The surface covered by this nanobody was a largely helical face of a DUF6455 domain-containing protein from Salibaculum, where exposed aromatic and aliphatic side chains lay among charged ones. Nothing here was measured: the structures were predicted, and every judgment about binding was inferred from them.

Target sequence: MTKLGDTREHYWLMLGMARARGVDLGQAMKDGRLSAPDYAEMVTACRSCTQPGACRKLLDSHASLATGPGYCVNQDKLSALAE

Starting nanobody: QVQLVETGGGLVQAGGSLRLSCAASGSTSSIDEMGWFRQAPGKEREFVATILWVIGDTYYADSVKGRFTISRDNGKNMVYLQMHSLKPEDTAIYYCAAIVESPRSYSDAIKYWGQGTQVTVSS

Co-folded model of the target and the binder:
């Protein structure tokens, strides 16, 4: 049985990826474009990622990403929120 | 800029209880995590408890598990630390912290600190 990654670690990785993709999750919640349950689901999805080390390195070296890495399970959601 | 103001510190007998409060103001919509740290005389500031702001998950230092509870009031931008079964070893200045993601780099998260509130536990 595959264990999910650490919640706090992935909470911050997900936030970092959103920022790098130009998505302001706080504003999306204020605008009604993202619910609290949706936010929690994004964190849980991020915890299923097997590439947290690569993600951290990417985010440490890039302030901005035009597209997310192929392994990011939140890629489609973040693209939709960026619109 | 986030400003943090702690209240609720004081003198209490061992075994007693206190509740600390922290009010956040300013750019509070950017806060991603809040928590409490403490610093005893001659020691480094140490982690006490934290809460992930949006999802509500909580984390505690081993030395306070079962005795302290962190909670939040999202509508008022308040975080609380309920302390029970206090020990002389809990004597410290308690600092509220707010953690905000950096716009420049993932690893450079921005921490804002309150001025601290003294908790003194006498035996």
């Amino acid at each position: 049985m595959t264990k999910l990654g650490d919640t706090r670690e992935h909470y911050w990785l997900m936030l970092g990826m959103a920022r790098a993709r130009g998505v302001d999750l706080g504003q999306a919640m204020k605008d009604g474009r993202l619910s609290a349950p949706d936010y929690a689901e994004m964190v849980t999805a991020c915890r299923s990622c097997t590439q947290p080390g690569a993600c951290r390195k990417l985010l440490d070296s890039h302030a901005s990403l035009a597209t997310g890495p192929g392994y990011c399970v939140n890629q489609d959601k973040l693209s939709a929120l960026a619109e | 800029q986030v400003q943090l103001v702690e209240t609720g510190g004081g003198l209490v007998q061992a075994g007693g209880s206190l509740r600390l409060s922290c009010a956040a103001s300013g750019s509070t919509s950017s806060i991603d995590e809040m928590g409490w740290f403490r610093q005893a005389p001659g020691k480094e500031r140490e982690f006490v408890a934290t809460i992930l702001w949006v999802i509500g998950d909580t984390y505690y230092a081993d030395s306070v598990k079962g005795r302290f509870t962190i909670s939040r009031d999202n509508g008022k931008n308040m975080v609380y630390l309920q302390m029970h079964s206090l020990k002389p070893e809990d004597t410290a200045i308690y600092y509220c912290a707010a953690i905000v993601e950096s716009p420049r780099s993932y690893s450079d998260a921005i921490k804002y600190w309150g001025q601290g509130t003294q908790v003194t536990v006498s035996s």

Residues are numbered sequentially along each chain, not by an antibody scheme. In the binder's first recognition loop, CDR1, Asp32 lay against target Trp12 and Leu15, while Glu33 formed a salt bridge with target Arg8 and a hydrogen bond to Trp12. CDR2 gathered around target Tyr11, with its Ile55 also reaching target Tyr39, Ala40 and Val43. In CDR3, Ile99 and Tyr106 rested on target Trp12, Glu101 paired with target Arg19, and Ser107 hydrogen-bonded to target Asp60. Each round made swaps in the working design, meaning the best binder found so far.

Round 1 swapped Glu33 to Val and Ser107 to Asp, and the pair was predicted to be severely damaging. The variant could not be placed reliably on the target, so only the old contacts offered clues. Valine could not reproduce the bonds that Glu33 made to target Arg8 and Trp12, and aspartate put a negative charge where serine had bonded to target Asp60. Either could have been responsible, and neither was kept.

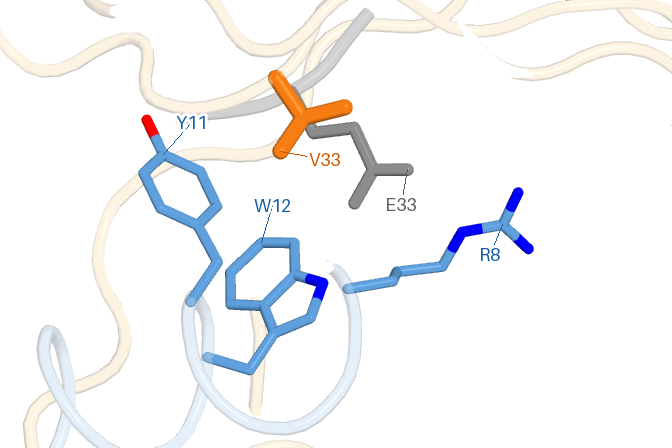
Binder Glu33 to Val, with the old side chain in gray, the new one in orange, and target Arg8, Tyr11 and Trp12 in blue. These views use one predicted model apiece and draw its polar contacts as dashes; only those that persist from model to model count as bonds in the text.

In round 2, Ile99 to Val with Ser105 to Gly was predicted to destabilize the complex. Valine still touched target Trp12, but with one carbon fewer to lay against the ring. Ser105 had only grazed target Arg19 and Asp60, and glycine made no lasting contact. Thinner packing or a floppier CDR3 may have been the cost. The starting design remained in place.

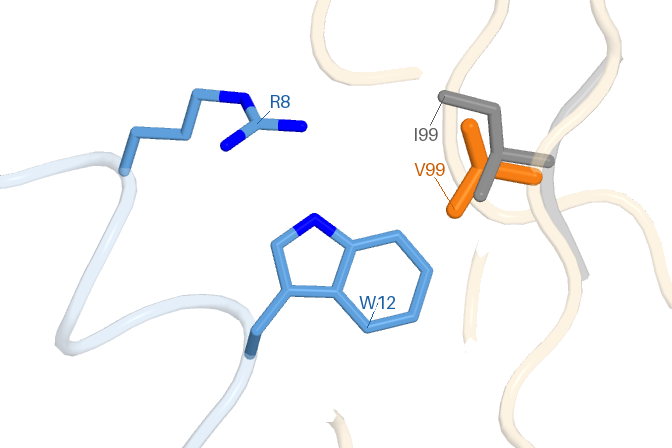
Binder Ile99 to Val, beside target Arg8 and Trp12.

Round 3 combined Asp32 to Asn with Tyr106 to Asn and was predicted to be advantageous. Asn32 preserved the backbone hydrogen bond to target Tyr11 and the contacts with Trp12 and Leu15, and it now packed against Tyr11 too. A neutral amide plausibly suited these nonpolar neighbors better than a carboxylate, which is costly to shield from water. Tyr106 had lain against target Trp12, Leu13, Arg56 and Leu59, whereas Asn106 found no consistent partner, a loss that did not explain the gain. Both swaps entered the working design.

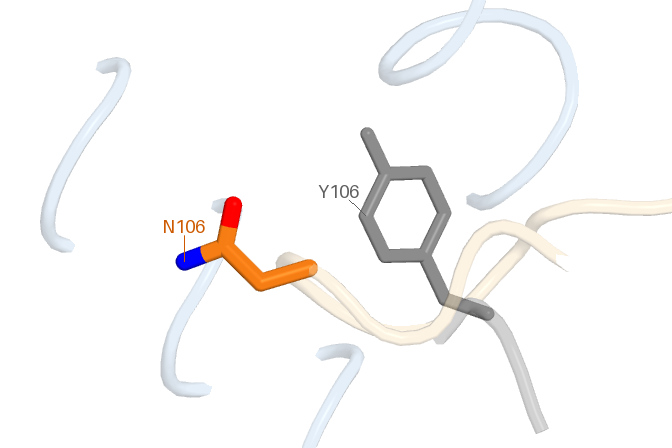
Binder Tyr106 to Asn, with the old binder laid onto the new pose and no target residue near enough to draw.

Ile55 to Tyr and Ile99 to Tyr, in round 4, were predicted to destabilize the complex greatly, and no trustworthy binding arrangement emerged. Ile55 had fitted among target Tyr11, Tyr39, Ala40 and Val43, and Ile99 had sat on Trp12. A long aromatic side chain with a polar tip was probably too much for one or both sites. The isoleucines stayed.

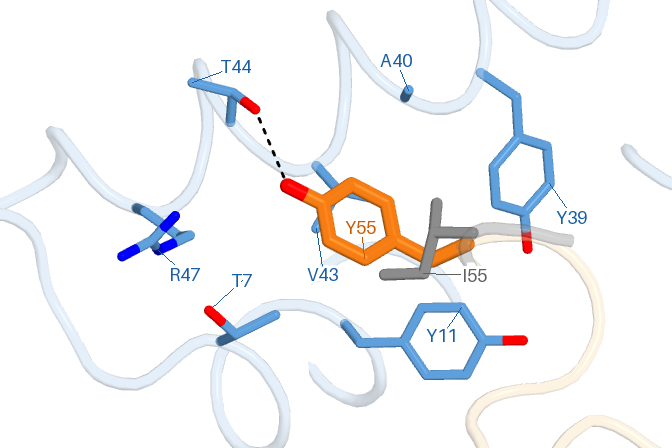
Binder Ile55 to Tyr, among target residues including Tyr11, Tyr39, Ala40 and Val43.

Round 5 brought Asp57 to Trp and Arg104 to Ile, which were predicted to be very damaging. Asp57 had only brushed target Thr7, while tryptophan packed against Thr7 and Ala40. Ile104 just reached target Arg19 from a previously unengaged position. Elsewhere, however, binder Leu52, Ile55 and Glu101 lost their packing against target Arg8, Val43 and Arg19, respectively. New bulk at the rim may have shifted the binder off better contacts, and the pair was discarded.

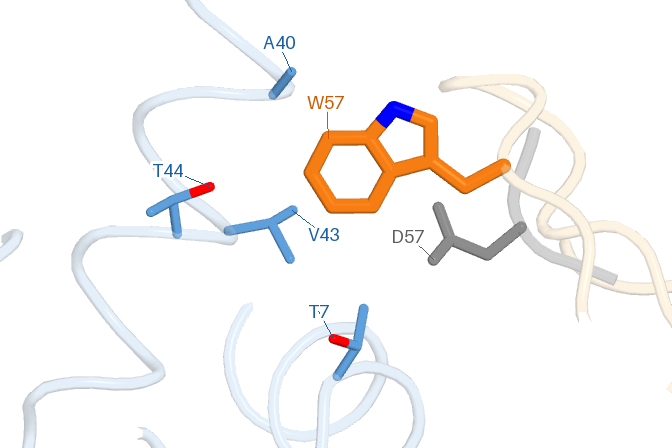
Binder Asp57 to Trp, near target Thr7, Ala40, Val43 and Thr44.

The swaps of round 6, Ile99 to Thr and Arg104 to Gly, were predicted to be damaging and were dropped. Threonine remained against target Trp12, glycine skimmed target Arg19 and Leu59, and binder Trp53 gained a backbone hydrogen bond to target Tyr11. Like valine, threonine offered the tryptophan ring less hydrocarbon than isoleucine. Both had arrived alongside a new glycine, though, so loop flexibility was an equally possible explanation.

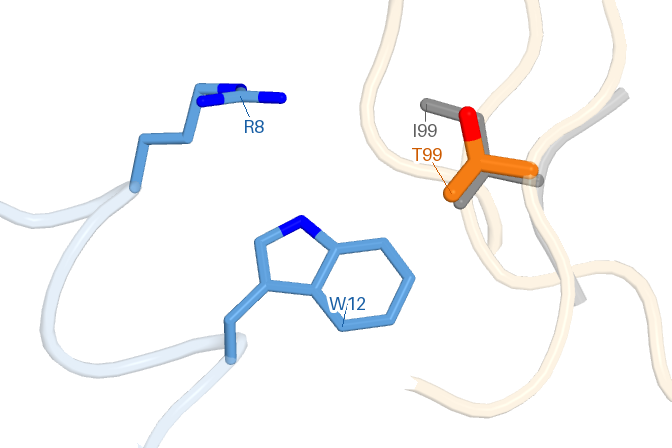
Binder Ile99 to Thr, with target Arg8 and Trp12.

Round 7 paired Ile55 to Val with Ser105 to Glu, a combination predicted to destabilize the complex. Valine touched the same target residues as isoleucine, perhaps less snugly. Glu105 made a backbone hydrogen bond to target Asp60, which serine had scarcely reached, but it also brought its negative charge close to that acid. Binder Arg104 meanwhile approached target Arg19. Repulsion between like charges may have outweighed the new bond, and the working design was unchanged.

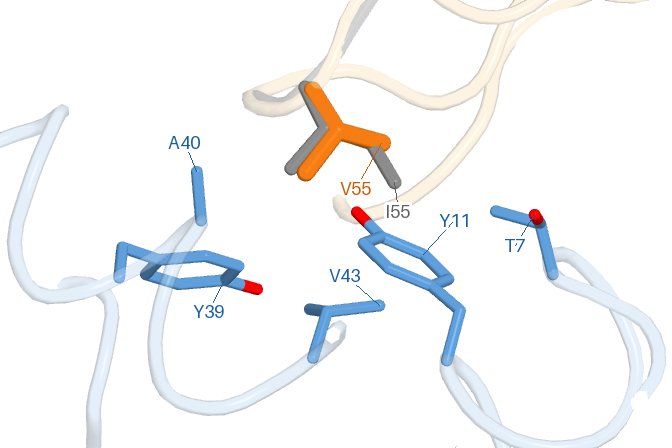
Binder Ile55 to Val, surrounded by target Thr7, Tyr11, Tyr39, Ala40 and Val43.

In round 8, Asn32 to Asp and Ser102 to Gly were predicted to be damaging. Restoring aspartate removed the packing against target Tyr11, although the backbone hydrogen bond survived. Gly102 gained a backbone hydrogen bond to target Arg19, where serine had no stable contact in the working design. The result fitted a preference for a neutral residue at position 32, but the glycine prevented a clean test. Asn32 and Ser102 were retained.

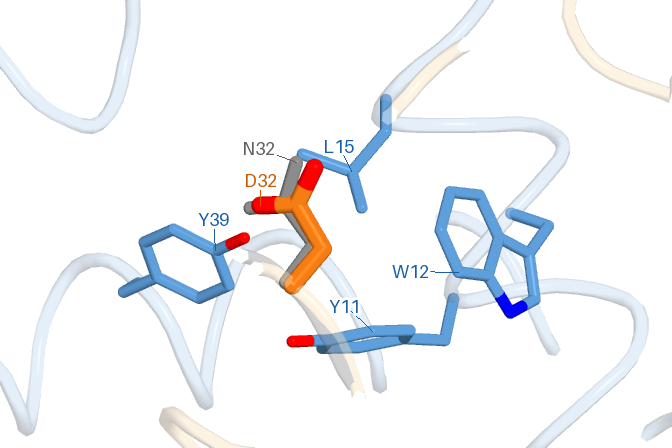
Binder Asn32 to Asp, next to target Tyr11, Trp12, Leu15 and Tyr39.

Round 9 tried Ile55 to Leu and Asp57 to Gln, and the complex was predicted to be destabilized. Leucine held on to target Tyr11, Ala40 and Val43 but lost Tyr39, suggesting that side-chain shape mattered here as well as hydrophobicity. Glutamine gave up the faint contact with target Thr7. A new backbone hydrogen bond between binder Pro103 and target Arg19 apparently did not compensate, and both swaps were set aside.

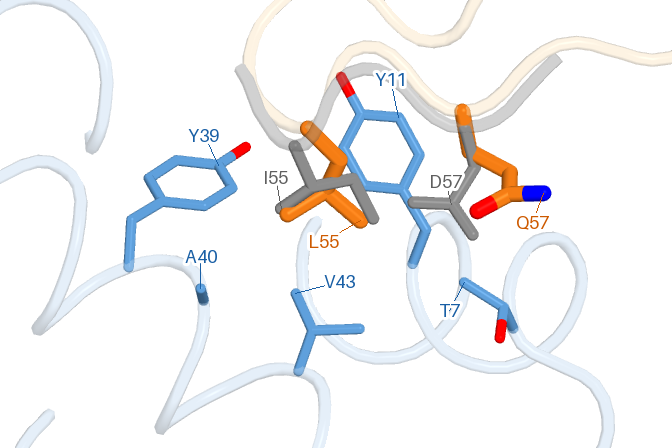
Binder Ile55 to Leu and Asp57 to Gln, with target Thr7, Tyr11, Tyr39, Ala40 and Val43.

Glu101 to Leu and Ala109 to Pro, in round 10, were predicted to stabilize the complex. Leucine gave up the salt bridge to target Arg19 but still lay against that residue, and it also covered target Trp12, Leu15 and Gly16. Pro109 reached Trp12, where alanine had made no steady contact. Exposed salt bridges often contribute little because water competes for both charges, so burying more nonpolar surface may have been the better trade.

Both swaps were carried forward. In the new working design, binder Trp53 made its backbone hydrogen bond to target Tyr11. Binder Asn106 now nestled against target Gly16, Ala20 and Leu59, with hydrogen bonds to Arg19 and to the backbone of His62 and Ala63 in a target loop. Beside it, binder Ser105 bonded to target Arg19 and Asp60.

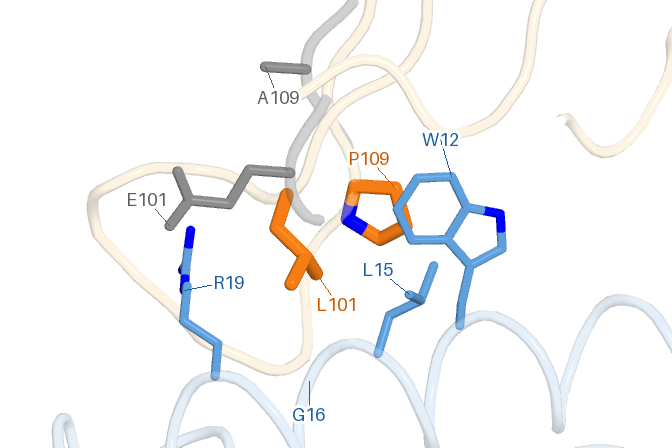
Binder Glu101 to Leu and Ala109 to Pro, with target Trp12, Leu15, Gly16 and Arg19.

Round 11 swapped Thr50 to Gln and Asn106 to Leu, and was predicted to be strongly damaging. Position 50, in CDR2, hardly reached target Arg8 with either residue. Leu106 could not make asparagine's side-chain hydrogen bonds and lay instead against target Trp12, Leu13 and Arg56. It and binder Ser107 gained backbone bonds to target Asp60, but Ser107 left target Leu59, and binder Ser105 lost its bonds to Arg19 and Asp60. This stretch of CDR3 seemed to have settled less favorably, and the variant was rejected.

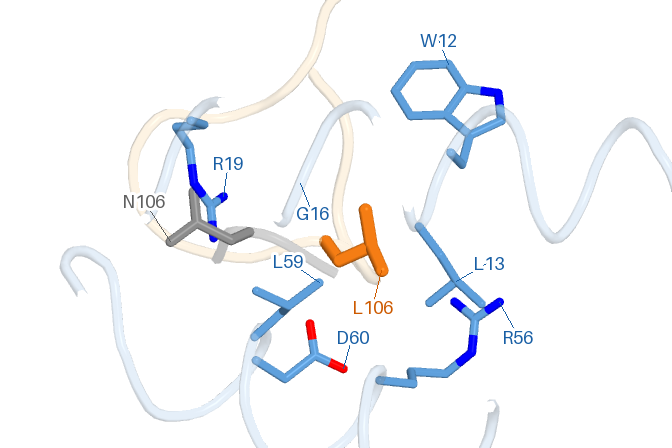
Binder Asn106 to Leu, amid target residues including Trp12, Leu13, Arg56 and Asp60.

In round 12, Pro103 to Glu with Ser107 to Asn was predicted to be tolerated, with essentially no change. Glutamate, like proline, only brushed target Arg19. Asparagine reproduced serine's packing against target Arg56, Leu59 and Asp60 and its hydrogen bond to Asp60, so either neutral polar residue appeared to serve. With no clear gain, the working design kept Pro103 and Ser107.

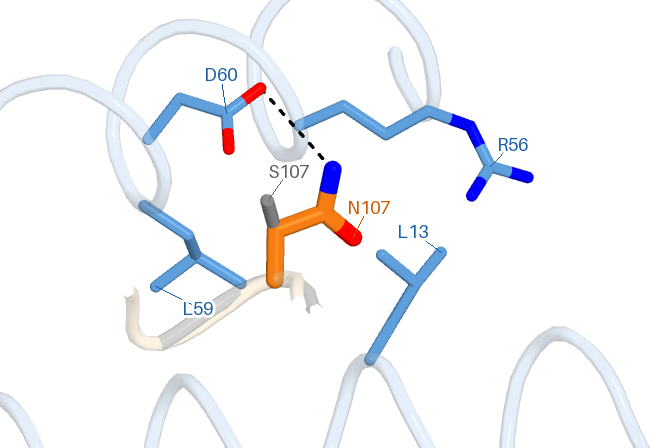
Binder Ser107 to Asn, beside target Leu13, Arg56, Leu59 and Asp60.

Val100 to Pro and Ser107 to Asp made up round 13, which was predicted to destabilize the complex severely. No dependable pose was found, and neither swap was adopted. Val100 had made only glancing contact with target Trp12, though proline could have distorted the loop. Both variants carrying Asp107 had now lacked a reliable pose, while the similarly sized asparagine was tolerated. That pointed to repulsion from target Asp60, although Asp107 was not tested alone.

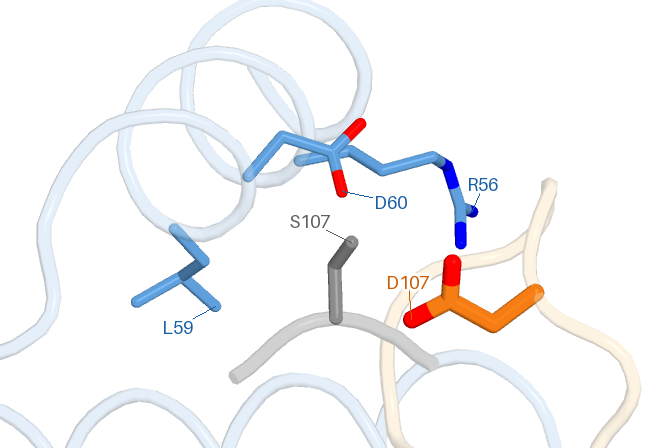
Binder Ser107 to Asp, with the variant laid onto the earlier design's pose, near target Arg56, Leu59 and Asp60.

Round 14 introduced Asp57 to Tyr and Asn106 to Gln, together predicted to be highly damaging. Tyrosine packed against target Thr7, which aspartate had merely grazed. Glutamine retained only target Leu59 among asparagine's partners, suggesting that one extra carbon carried the amide out of position. Binder Glu33 also lost its packing against target Trp12, and binder Trp53 and Ser105 lost backbone bonds to target Tyr11 and Arg19, respectively. The swaps went no further.

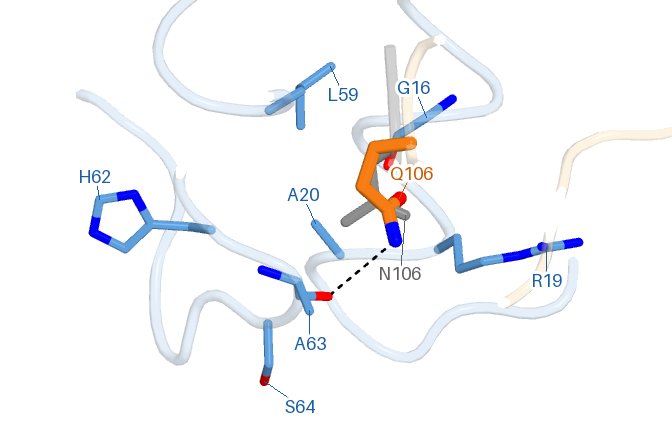
Binder Asn106 to Gln, with target residues including Arg19, Leu59, His62 and Ala63.

For round 15, Trp53 to Thr and Asn106 to Phe were predicted to destabilize the complex. Threonine hydrogen-bonded to target Tyr11 in place of the earlier backbone bond. Phenylalanine packed against target Trp12, Leu13, Gly16 and Leu59, but the hydrogen bonds of binder positions 105 and 106 disappeared, as did the packing of Glu33 against target Trp12. The ring's contacts and a new bond from binder Tyr59 to the backbone of target Arg8 seemed insufficient repayment, and the working design stood.

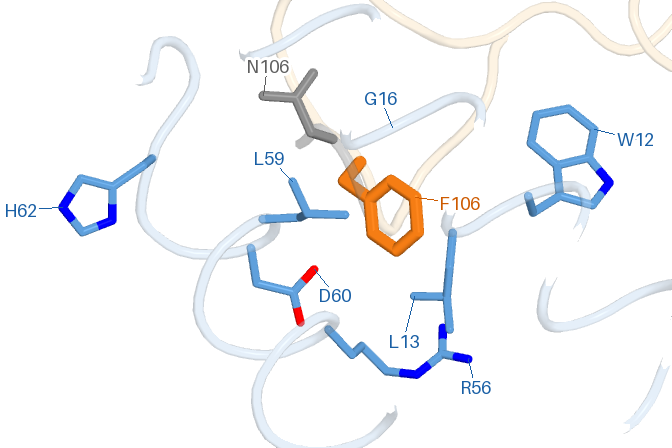
Binder Asn106 to Phe, near target residues including Trp12, Leu13, Gly16 and Leu59.

Round 16 swapped Ser105 to Asn and Asn106 to Ser, an exchange predicted to be damaging. Both positions lost their hydrogen bonds to the target. Asn105 was left just touching target Arg19 and Leu59, and Ser106 just touching Leu59. Polarity alone was apparently not enough, since each side chain also needed a suitable reach. The previous order was kept.

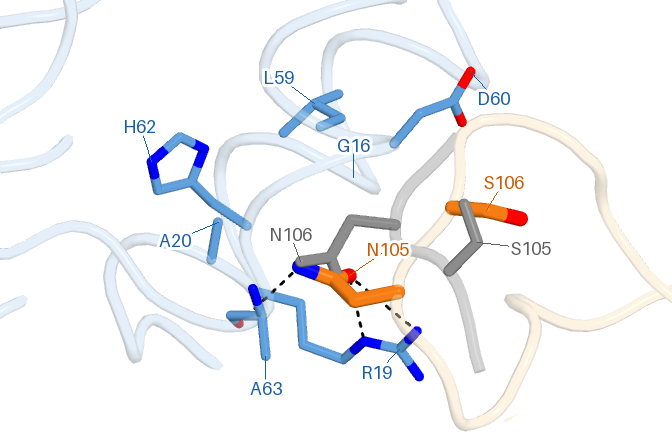
Binder Ser105 to Asn and Asn106 to Ser, with target residues including Arg19, Leu59, Asp60 and His62.

Leu101 to Pro and Asn106 to Phe, in round 17, were predicted to destabilize the complex substantially. Proline kept target Trp12 and Arg19 but no longer covered Leu15 and Gly16. Phenylalanine this time occupied roughly asparagine's site, against target Gly16, Arg19, Ala20, Leu59 and His62, yet it could not supply the hydrogen bonds. Binder Ser105 lost its bond to target Asp60, while binder Tyr59 again gained one to Arg8. The larger penalty than in round 15 hinted that Leu101 mattered too, and both swaps were abandoned.

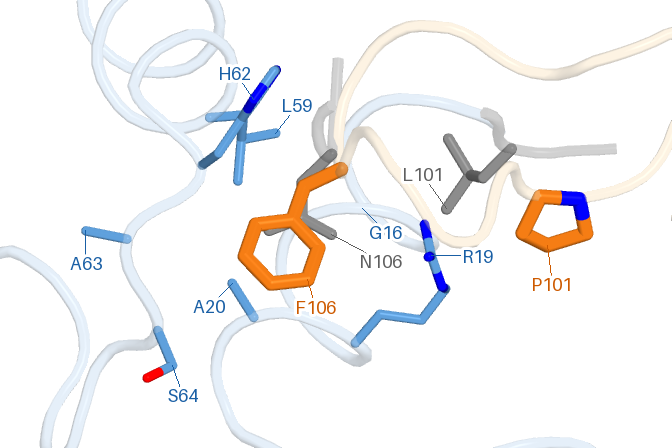
Binder Asn106 to Phe and Leu101 to Pro, with target residues including Gly16, Arg19, Ala20, Leu59 and His62.

In round 18, Trp53 to Val and Pro109 to Lys were predicted to be advantageous. Valine maintained the hydrogen bond to target Tyr11, which used the binder's backbone and so did not require a large ring. Lysine lay against target Trp12 as proline had, something its long hydrocarbon stem allows. These unchanged contacts did not explain the improvement or show which swap produced it. Both joined the working design.

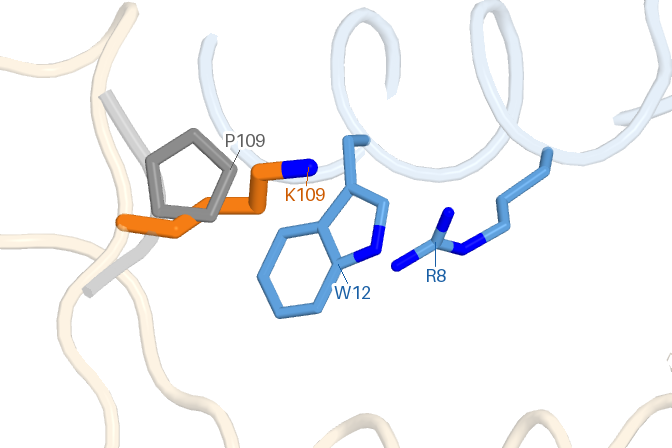
Binder Pro109 to Lys, beside target Arg8 and Trp12.

Round 19 combined Glu33 to Asp with Ile55 to Val and was predicted to be severely damaging. Aspartate kept the negative charge and still touched target Trp12, but it lost the salt bridge to Arg8 and the hydrogen bond to Trp12, presumably because it was too short. Valine again kept all of isoleucine's partners. The lost bonds made position 33 the likelier cause, although Val55 had also been part of an unfavorable pair in round 7. Neither swap was kept.

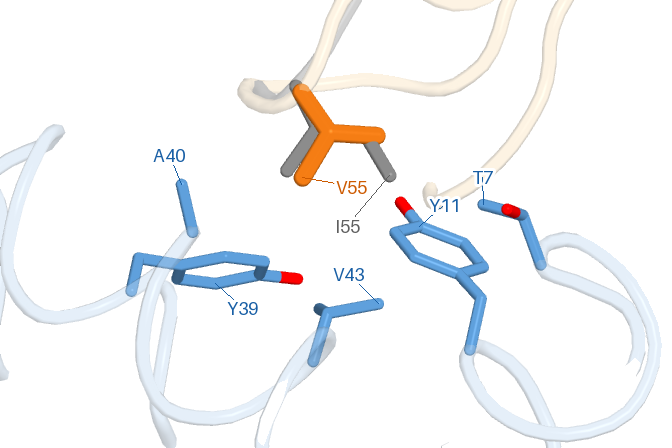
Binder Ile55 to Val, with target Thr7, Tyr11, Tyr39, Ala40 and Val43.

The best design overall was the one from round 18. It differed from the start by Asp32 to Asn, Trp53 to Val, Glu101 to Leu, Tyr106 to Asn and Ala109 to Lys. It was predicted to form a far more favorable complex than the starting nanobody, and its interface was modelled with confidence.

Final sequence: QVQLVETGGGLVQAGGSLRLSCAASGSTSSINEMGWFRQAPGKEREFVATILVVIGDTYYADSVKGRFTISRDNGKNMVYLQMHSLKPEDTAIYYCAAIVLSPRSNSDKIKYWGQGTQVTVSS

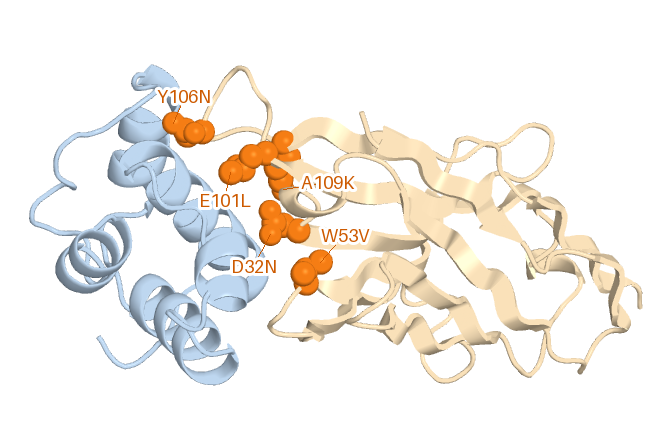
The whole final complex, with the target in pale blue, the binder in pale orange, and side chains that differ from the start as orange spheres.

Because the swaps came in pairs, preferences at single positions remained inferences. Taken together, the predictions favored a binder that covered target Tyr11 and Trp12 and their nonpolar neighbors with well-fitted side chains: neutral Asn at 32, Ile at 55 and 99, and Leu at 101, supported by Leu52 and Val54. Valine sufficed at binder position 53, and Lys109 added contact with target Trp12. Around this core, the favored polar residues had particular lengths. Binder Glu33 reached target Arg8 and Trp12, Ser105 linked target Arg19 and Asp60, Asn106 bonded to target Arg19 and the backbone of His62 and Ala63, and Ser or Asn at 107 met target Asp60.

The predictions disfavored acidic residues at binder positions 105 and 107 near target Asp60, shorter side chains at 33, changes of size or branching at 55 and 99, and large aromatics at 57. Variants with glycine at 102, 104 or 105, or proline at 100 or 101, also fared worse. Once Asn106 had formed its hydrogen bonds, every variant that replaced it was predicted to weaken the complex, whether the replacement was hydrophobic, longer or shorter.